# Fitting a minibinder to a proline-rich surface

How do you grip a surface whose side chains offer few hydrogen bonds? This site on the proline rich signal peptide protein from Gammaproteobacteria presents prolines, leucines, a methionine and a valine, flanked by charged residues. A binder has to cover the greasy stretch while accommodating its polar neighbors.

Target sequence: MHVFSVVKLTRKLLLMLALCWSVPAVAETFRVEHADVRKVGNGHILNASISYPLTPRVLEALEHGVPITFFQEIQLINEIPVLGPLWQWNRKVWRTELVYELRFHQLSRQYVLTAVSTQKFQTFPTIEEALASMGRINALTLPPEILLKHNRLQLRLRSGLDLHALPTPMRPGALLSTKWQLTSPWTEAKWY

Starting 64-residue minibinder: EPLPPLSRDEDRRLWRAARRALRGGPEARRAFYRELKRVYRRYGKHYDLLFRQFDEDAAAALAA

A model of the two together, with the target as the first chain:
């Protein structure tokens, strides 16, 4: 009885360990580490931190001069209760996107991070510093007209690689490669 | 140095193969990587840089 029960439990434990091993996904995906919305005076600001673990193949392309483009998508969602507390309808009422190009300049050995909308850039000696700088969202002002117009707002954000910004010969291959399909899940901000 | 874009015919054929590979099984994926390799040979000196980005995926698909 005890020997039979121990063998069955051991097999279940091994199957669970195998499932954990196959499921961990290694968590080597982009991740919003934190996101918060704070009231400052009559306005609201977003602060967030995003981590960008790149795959070796993406890193290799970058180091050979391939430009890599990232997006950070931020949405405000109006949560409309329909059945009291039981169900709500979510409407996107505002959206913005921050777009960055990362490039390695082999001659200077610098990583150049460019905000695409403004064309302002920064240089970094290491990729870790460049990715950390890109991943910091500091005091981003939210649109007050949207916040005043709607009650029960949720903020969510995600970040990923923009595969459509790759050189045209690489785009079909990147579509099929999990090493290039790097995206964070949607993460809801905490409100203070 | 910028890479030359795909020709119109290459672009159309490669994207068609990619869409089939997204929906199809292992043979559709093998067909895509054969087509990708064939298209990349026309890039001459850039071939190794371009194909290295996908060589592991191609090897896995062609071995299956």
């Amino acid at each position: 009885m005890h020997v039979f029960s121990v063998v069955k439990l051991t097999r279940k434990l091994l199957l669970m360990l195998a499932l954990c091993w196959s499921v961990p996904a290694v968590a080597e995906t982009f991740r919003v580490e934190h996101a918060d919305v704070r009231k400052v005076g009559n306005g609201h600001i977003l602060n967030a931190s995003i981590s960008y673990p790149l795959t070796p193949r993406v890193l290799e392309a970058l180091e050979h001069g391939v430009p890599i483009t990232f997006f950070q998508e931020i949405q405000l969602i109006n949560e409309i209760p329909v059945l009291g507390p039981l169900w709500q309808w979510n409407r996107k009422v505002w959206r913005t996107e921050l777009v960055y190009e990362l490039r390695f300049h082999q001659l200077s050995r610098q990583y150049v991070l460019t905000a695409v909308s403004t064309q302002k850039f920064q240089t970094f000696p290491t990729i870790e510093e460049a990715l950390a700088s890109m991943g910091r969202i500091n005091a981003l002002t939210l649109p007050p007209e949207i916040l005043l117009k709607h009650n029960r707002l949720q903020l969510r954000l995600r970040s990923g690689l923009d595969l459509h910004a790759l050189p045209t010969p690489m785009r079909p291959g990147a579509l099929l490669s999990t090493k290039w399909q790097l995206t964070s899940p949607w993460t809801e901000a905490k409100w203070y | 140095e910028p890479l030359p874009p795909l020709s119109r015919d290459e672009d159309r054929r490669l994207w068609r193969a990619a869409r089939r590979a997204l929906r199809g099984g292992p043979e559709a994926r093998r067909a895509f990587y054969r087509e990708l390799k064939r298209v990349y040979r026309r890039y001459g000196k850039h071939y190794d840089l371009l194909f290295r980005q996908f060589d592991e995926d191609a090897a896995a698909a062609l071995a299956a």

Every structure here is predicted and every binding outcome is inferred from those models, with nothing measured. Each round edits the parent, the best binder so far.

## The opening loop and helix 3

Problem: What happens when L3F + A21L enlarges side chains in the binder's opening loop and helix 1?

Solution: Predicted affinity falls sharply. In the parent, Leu3 rests on target Pro167 and Ala21 on target Leu176. The variant cannot be placed reliably, so contacts don't reveal which edit is responsible.

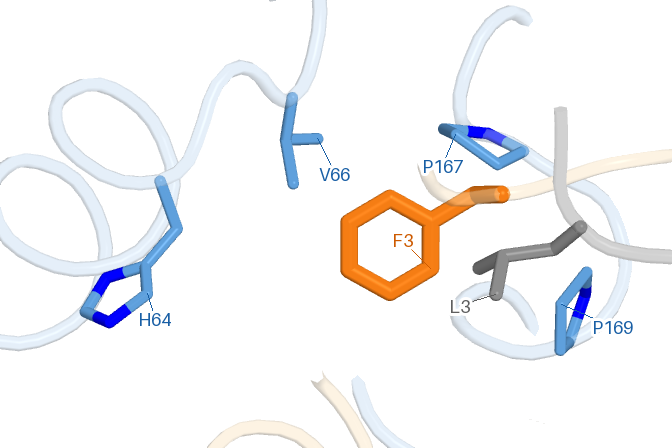
L3F near target His64, Val66, Pro167 and Pro169, with the old side chain gray, the new one orange and target residues blue. Only one of the repeated predictions is pictured each time, with dashes for its possible hydrogen bonds; the text counts only contacts that most of the models share.

Problem: How does L49F, an aromatic substitution in helix 3, fare?

Solution: It is predicted to impair binding severely. Binder Leu49 lies against target His64, but the phenylalanine version has no dependable bound structure to explain the loss.

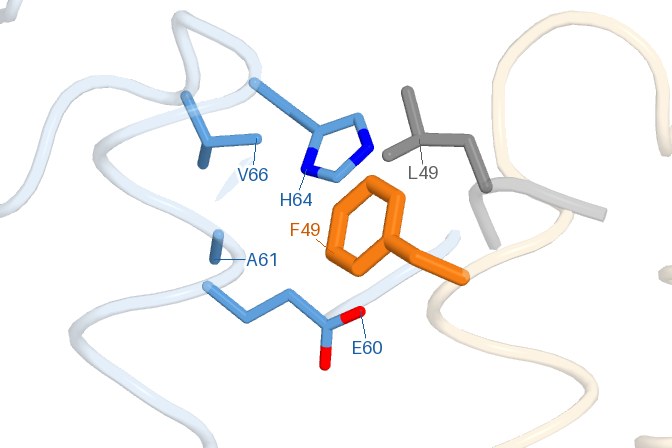
L49F beside target Glu60, Ala61, His64 and Val66.

Problem: What does P4M + F54M do by putting methionines in the loop and helix 3?

Solution: Predicted affinity drops steeply, and the binder's placement becomes uncertain. Binder Pro4 only grazes target Pro169, whereas binder Phe54 nestles among target Met170, Gly173, Ala174, Ser177 and Trp180. A flexible chain may replace that ring poorly, though losing proline could also loosen the loop.

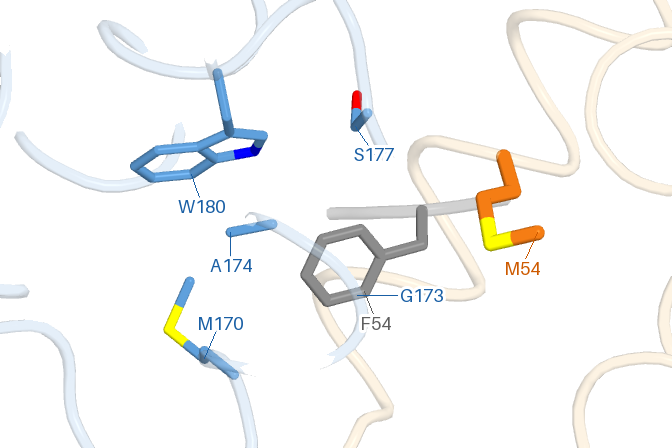
F54M among target Met170, Gly173, Ala174, Ser177 and Trp180.

Problem: E27A + D57E removes an acid from helix 2 and lengthens one in helix 3. What follows?

Solution: Predicted affinity rises, and this becomes the parent. Binder position 27 has no lasting target contact either way. Binder Glu57 keeps the aspartate's hydrogen bond to target Ser177 but lacks its salt bridge to target Lys179. Elsewhere, binder Leu6 gains a backbone hydrogen bond to target Thr168, and binder Arg52 no longer sits close to the like-charged target Arg57. These indirect changes may explain the gain, which belongs to the pair.

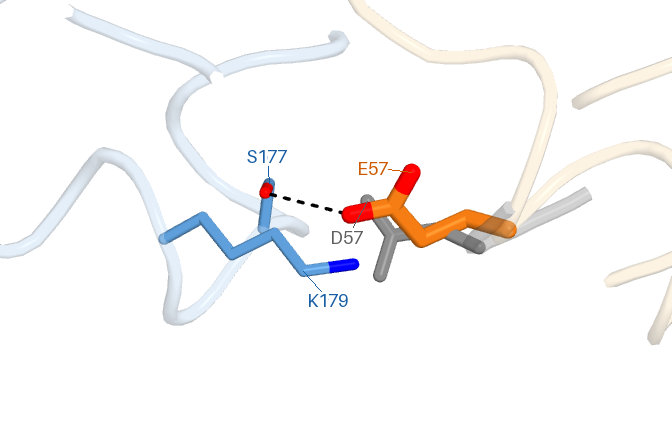
D57E beside target Ser177 and Lys179.

## Around target Val66 and Met170

Problem: What does L3F do alone on this parent?

Solution: Predicted affinity falls a long way. The ring extends the leucine's contact with target Pro167 to target Val66 and Met170. However, binder Leu6 loses its hydrogen bond and packing with target Thr168, and binder Tyr43 leaves target Pro169. The extra coverage seems to come at its neighbors' expense.

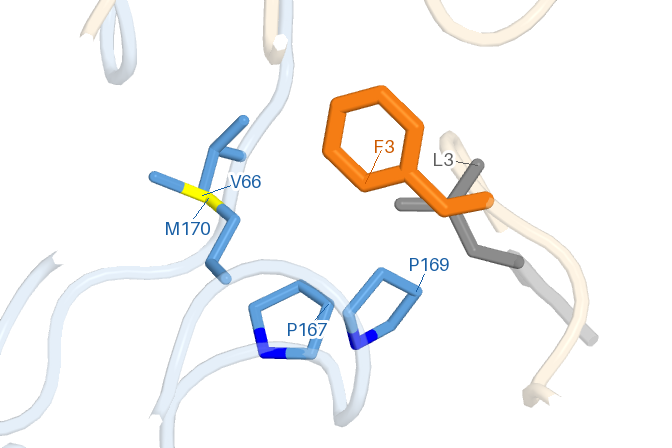
L3F against target Val66, Pro167, Pro169 and Met170.

Problem: How does L49F fare with E27A + D57E in place?

Solution: It is predicted to improve binding and is carried forward. Where leucine met only target His64, phenylalanine also reaches target Glu60, Ala61, Val66 and Met170, and binder His46 gains a hydrogen bond to that histidine. The broad ring plausibly covers this patch better, but its earlier failure suggests that the benefit depends on the surrounding sequence.

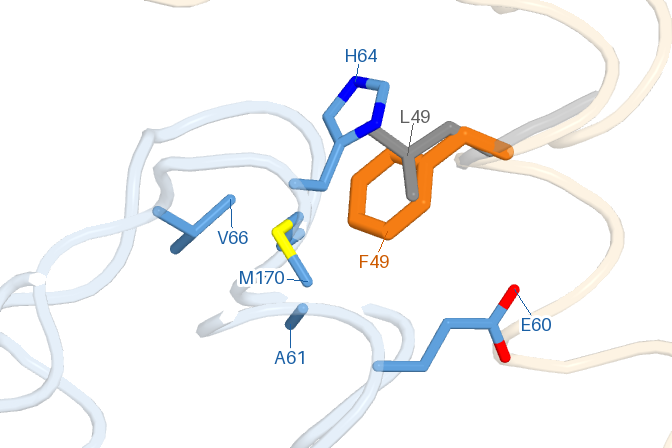
L49F among target Glu60, Ala61, His64, Val66 and Met170, with the old binder overlaid on the new pose.

Problem: What comes of trimming a glutamine in helix 3 with Q53A?

Solution: The result is a large fall in predicted affinity. Binder Gln53 only brushes target Arg57, Glu60, Met170 and Trp180, and alanine adds a backbone hydrogen bond to that tryptophan. Yet salt bridges disappear between binder Asp55 and target Arg57, and between binder Glu56 and target Lys179. Glutamine may help seat the helix so that those charges meet.

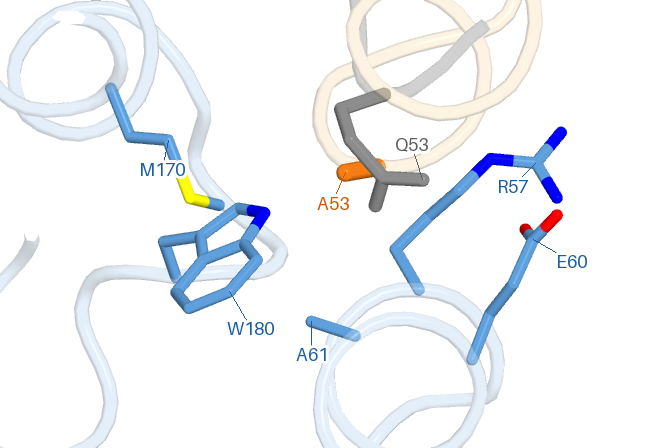
Q53A near target Arg57, Glu60, Ala61, Met170 and Trp180.

Problem: L3F + W15N adds a ring to the loop and removes one from helix 1. How does the trade turn out?

Solution: Predicted affinity rises, so both edits join the parent. Binder Phe3 retains the leucine's current contacts with target Pro167, Pro169 and Met170 and adds target Val66, as does binder Pro2. Binder Trp15 covered target Arg171, Pro172 and Leu175, while asparagine just skims the proline. Removing that bulk might let Phe3 settle, but Phe49 has also entered the binder since L3F was tried alone, so the cause isn't isolated.

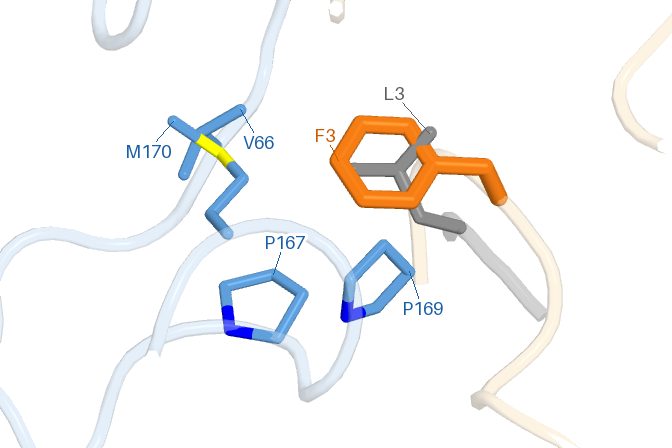
L3F with target Val66, Pro167, Pro169 and Met170.

Problem: What if F49L + Q53F moves a ring one turn along helix 3?

Solution: The swap is predicted to impair binding greatly. It removes binder Phe49 from target Ala61, His64 and Val66, and adds bulk where binder Gln53 made only glancing contact. Either could be costly, and no trustworthy complex emerges to separate them.

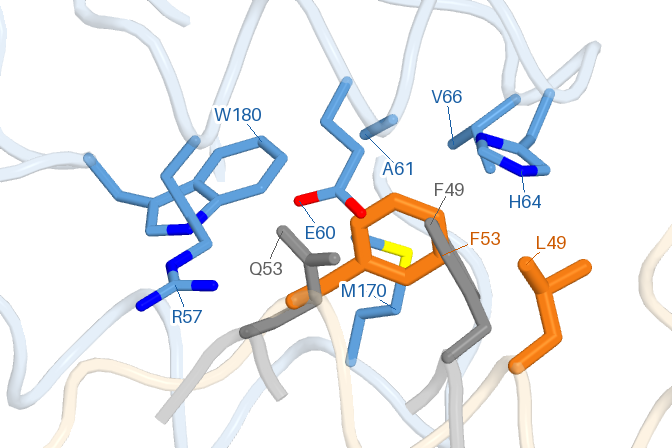
F49L + Q53F near target Arg57, Glu60, Ala61, His64, Val66, Met170 and Trp180.

## The loop and the polar rim

Problem: What is the effect of restoring two starting residues with F3L + E57D?

Solution: Predicted affinity plunges, leaving no clear binding position. In this parent, Phe3 spans target Val66, Pro167, Pro169 and Met170, while Glu57 both hydrogen-bonds to target Ser177 and pairs with target Lys179. The smaller residues made contacts in earlier designs, so any shortfall in reach would be specific to this background.

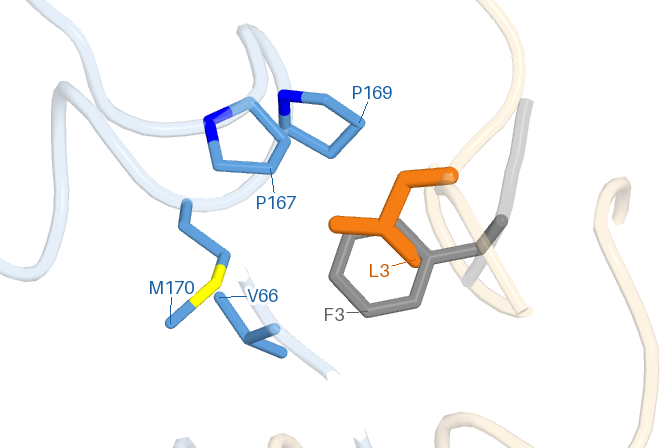
F3L beside target Val66, Pro167, Pro169 and Met170.

Problem: How does the binder respond to Q53F + E57D, both in helix 3?

Solution: Its predicted affinity falls heavily. A large nonpolar ring replaces the glutamine near target Arg57 and Glu60, and the acid facing target Ser177 and Lys179 shortens. Either might disturb this polar rim, but the modelled complex is too uncertain to say.

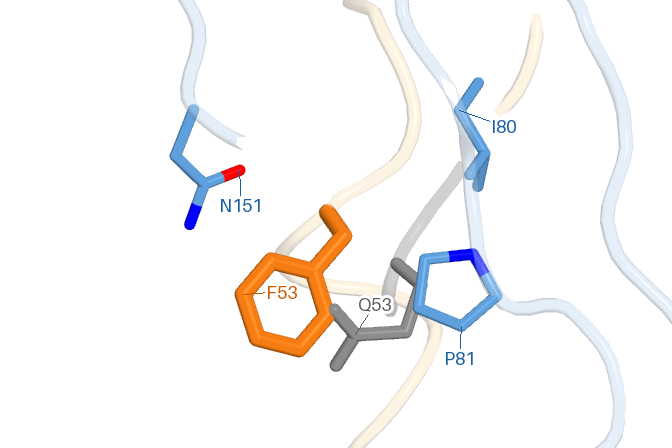
Q53F with target Ile80, Pro81 and Asn151, the old binder overlaid on the new pose.

## Helix faces along the target's prolines and His64

Problem: What does shortening a helix 1 side chain by one carbon, L14V, do?

Solution: It is predicted to impair binding badly. Binder Leu14 leans on target Pro172. Valine is shorter and less comfortable in a helix, and either property could matter, though the variant gives no reliable geometry to check.

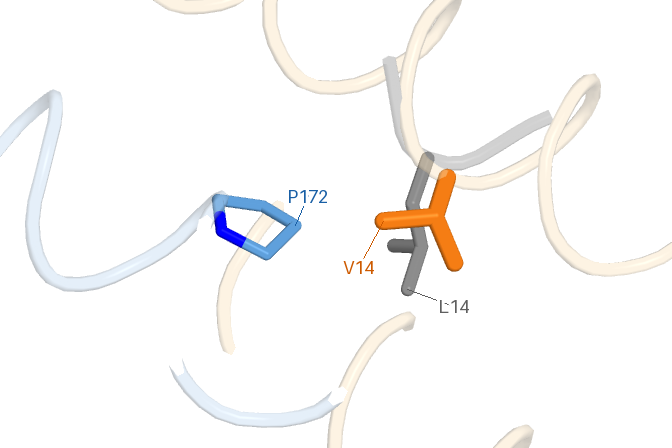
L14V beside target Pro172.

Problem: What happens when H46S + F49Y brings hydroxyl groups to helix 3?

Solution: Predicted affinity drops far below the parent's. Binder Ser46 loses the histidine's faint contact with target His64. Binder Tyr49 keeps target His64 but trades target Ala61 and Val66 for Glu60. The whole binder shifts, and its Leu6 loses the hydrogen bond to target Thr168. Tyrosine's polar tip may suit the nonpolar patch poorly, although it is not tested alone.

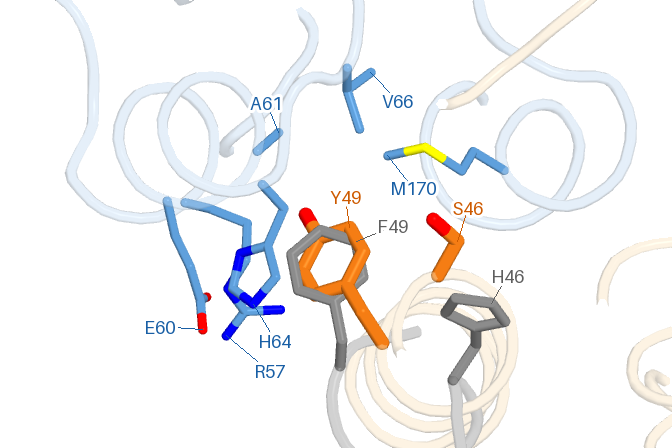
H46S + F49Y near target Arg57, Glu60, Ala61, His64, Val66 and Met170.

Problem: F32W + Y43D enlarges one helix 2 aromatic and turns another into an acid. With what result?

Solution: Predicted affinity falls sharply. Binder Phe32 covered target Pro172, Gly173 and Leu176, whereas tryptophan meets target Pro169 instead. Binder Asp43 gives up the tyrosine's contact with target Pro169, and binder Leu6 and Leu14 also lose their proline contacts. Aromatic rings stack well against proline, so disturbing both pairings plausibly unsettles this face.

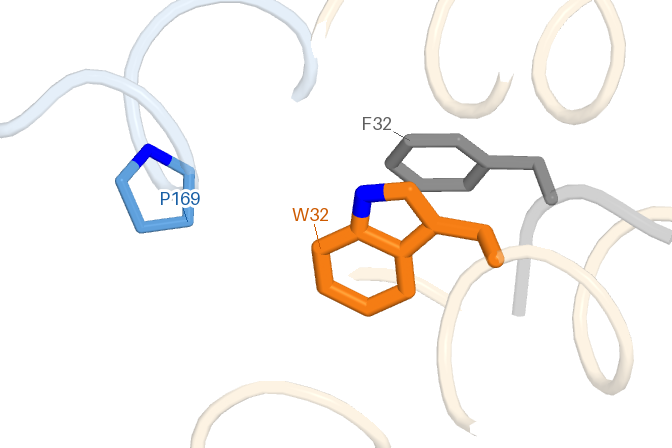
F32W beside target Pro169, with the old binder overlaid on the new pose.

Problem: How does F3Y + A18E, which adds polarity to the loop and helix 1, perform?

Solution: The pair is predicted to impair binding severely, with no convincing docked arrangement. Binder Phe3 sat among target Val66, Pro167, Pro169 and Met170, and binder Ala18 lightly touched target Pro172 and Leu176. A hydroxyl or a charge could be expensive to bury in such nonpolar surroundings.

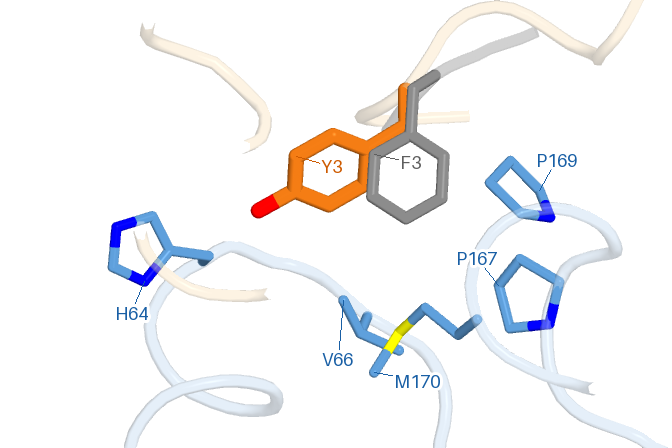
F3Y near target His64, Val66, Pro167, Pro169 and Met170.

## The whole interface

The best design carries L3F + W15N + E27A + L49F + D57E, and its predicted affinity is far above the start's.

Its sequence: EPFPPLSRDEDRRLNRAARRALRGGPAARRAFYRELKRVYRRYGKHYDFLFRQFDEEAAAALAA

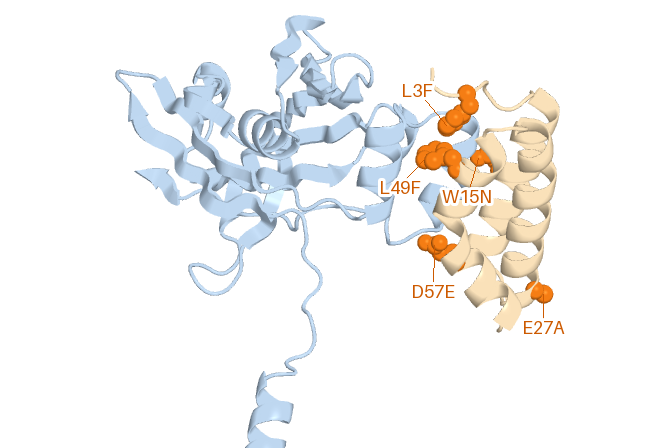
The final complex, with the target pale blue, the binder pale orange and side chains that differ from the start as orange spheres.

The predictions favor nonpolar cover over the target's proline-rich stretch. Binder Pro2 and Phe3 cover target Val66 and Pro167, while binder Leu6, Tyr40, Tyr43 and Leu50 surround target Pro169. Binder Leu14 and Phe32 meet target Pro172, and binder Phe54 lies over target Gly173 and Ala174. Nearby, binder Phe49 covers target Ala61, His64 and Val66. Phenylalanine at binder positions 3 and 49 is favored only in some backgrounds.

The favored design also has polar anchors. Binder Leu6 makes a backbone hydrogen bond to target Thr168, binder Arg52 pairs with target Glu60, and acids at binder positions 55 to 57 engage target Arg57, Ser177 and Lys179.

The clearest predicted penalties argue against shrinking binder Leu14 or Gln53, however modest their contacts look. Paired edits also suggest keeping binder Phe32 and Phe54, and avoiding added hydroxyls or charges against the target's nonpolar patches.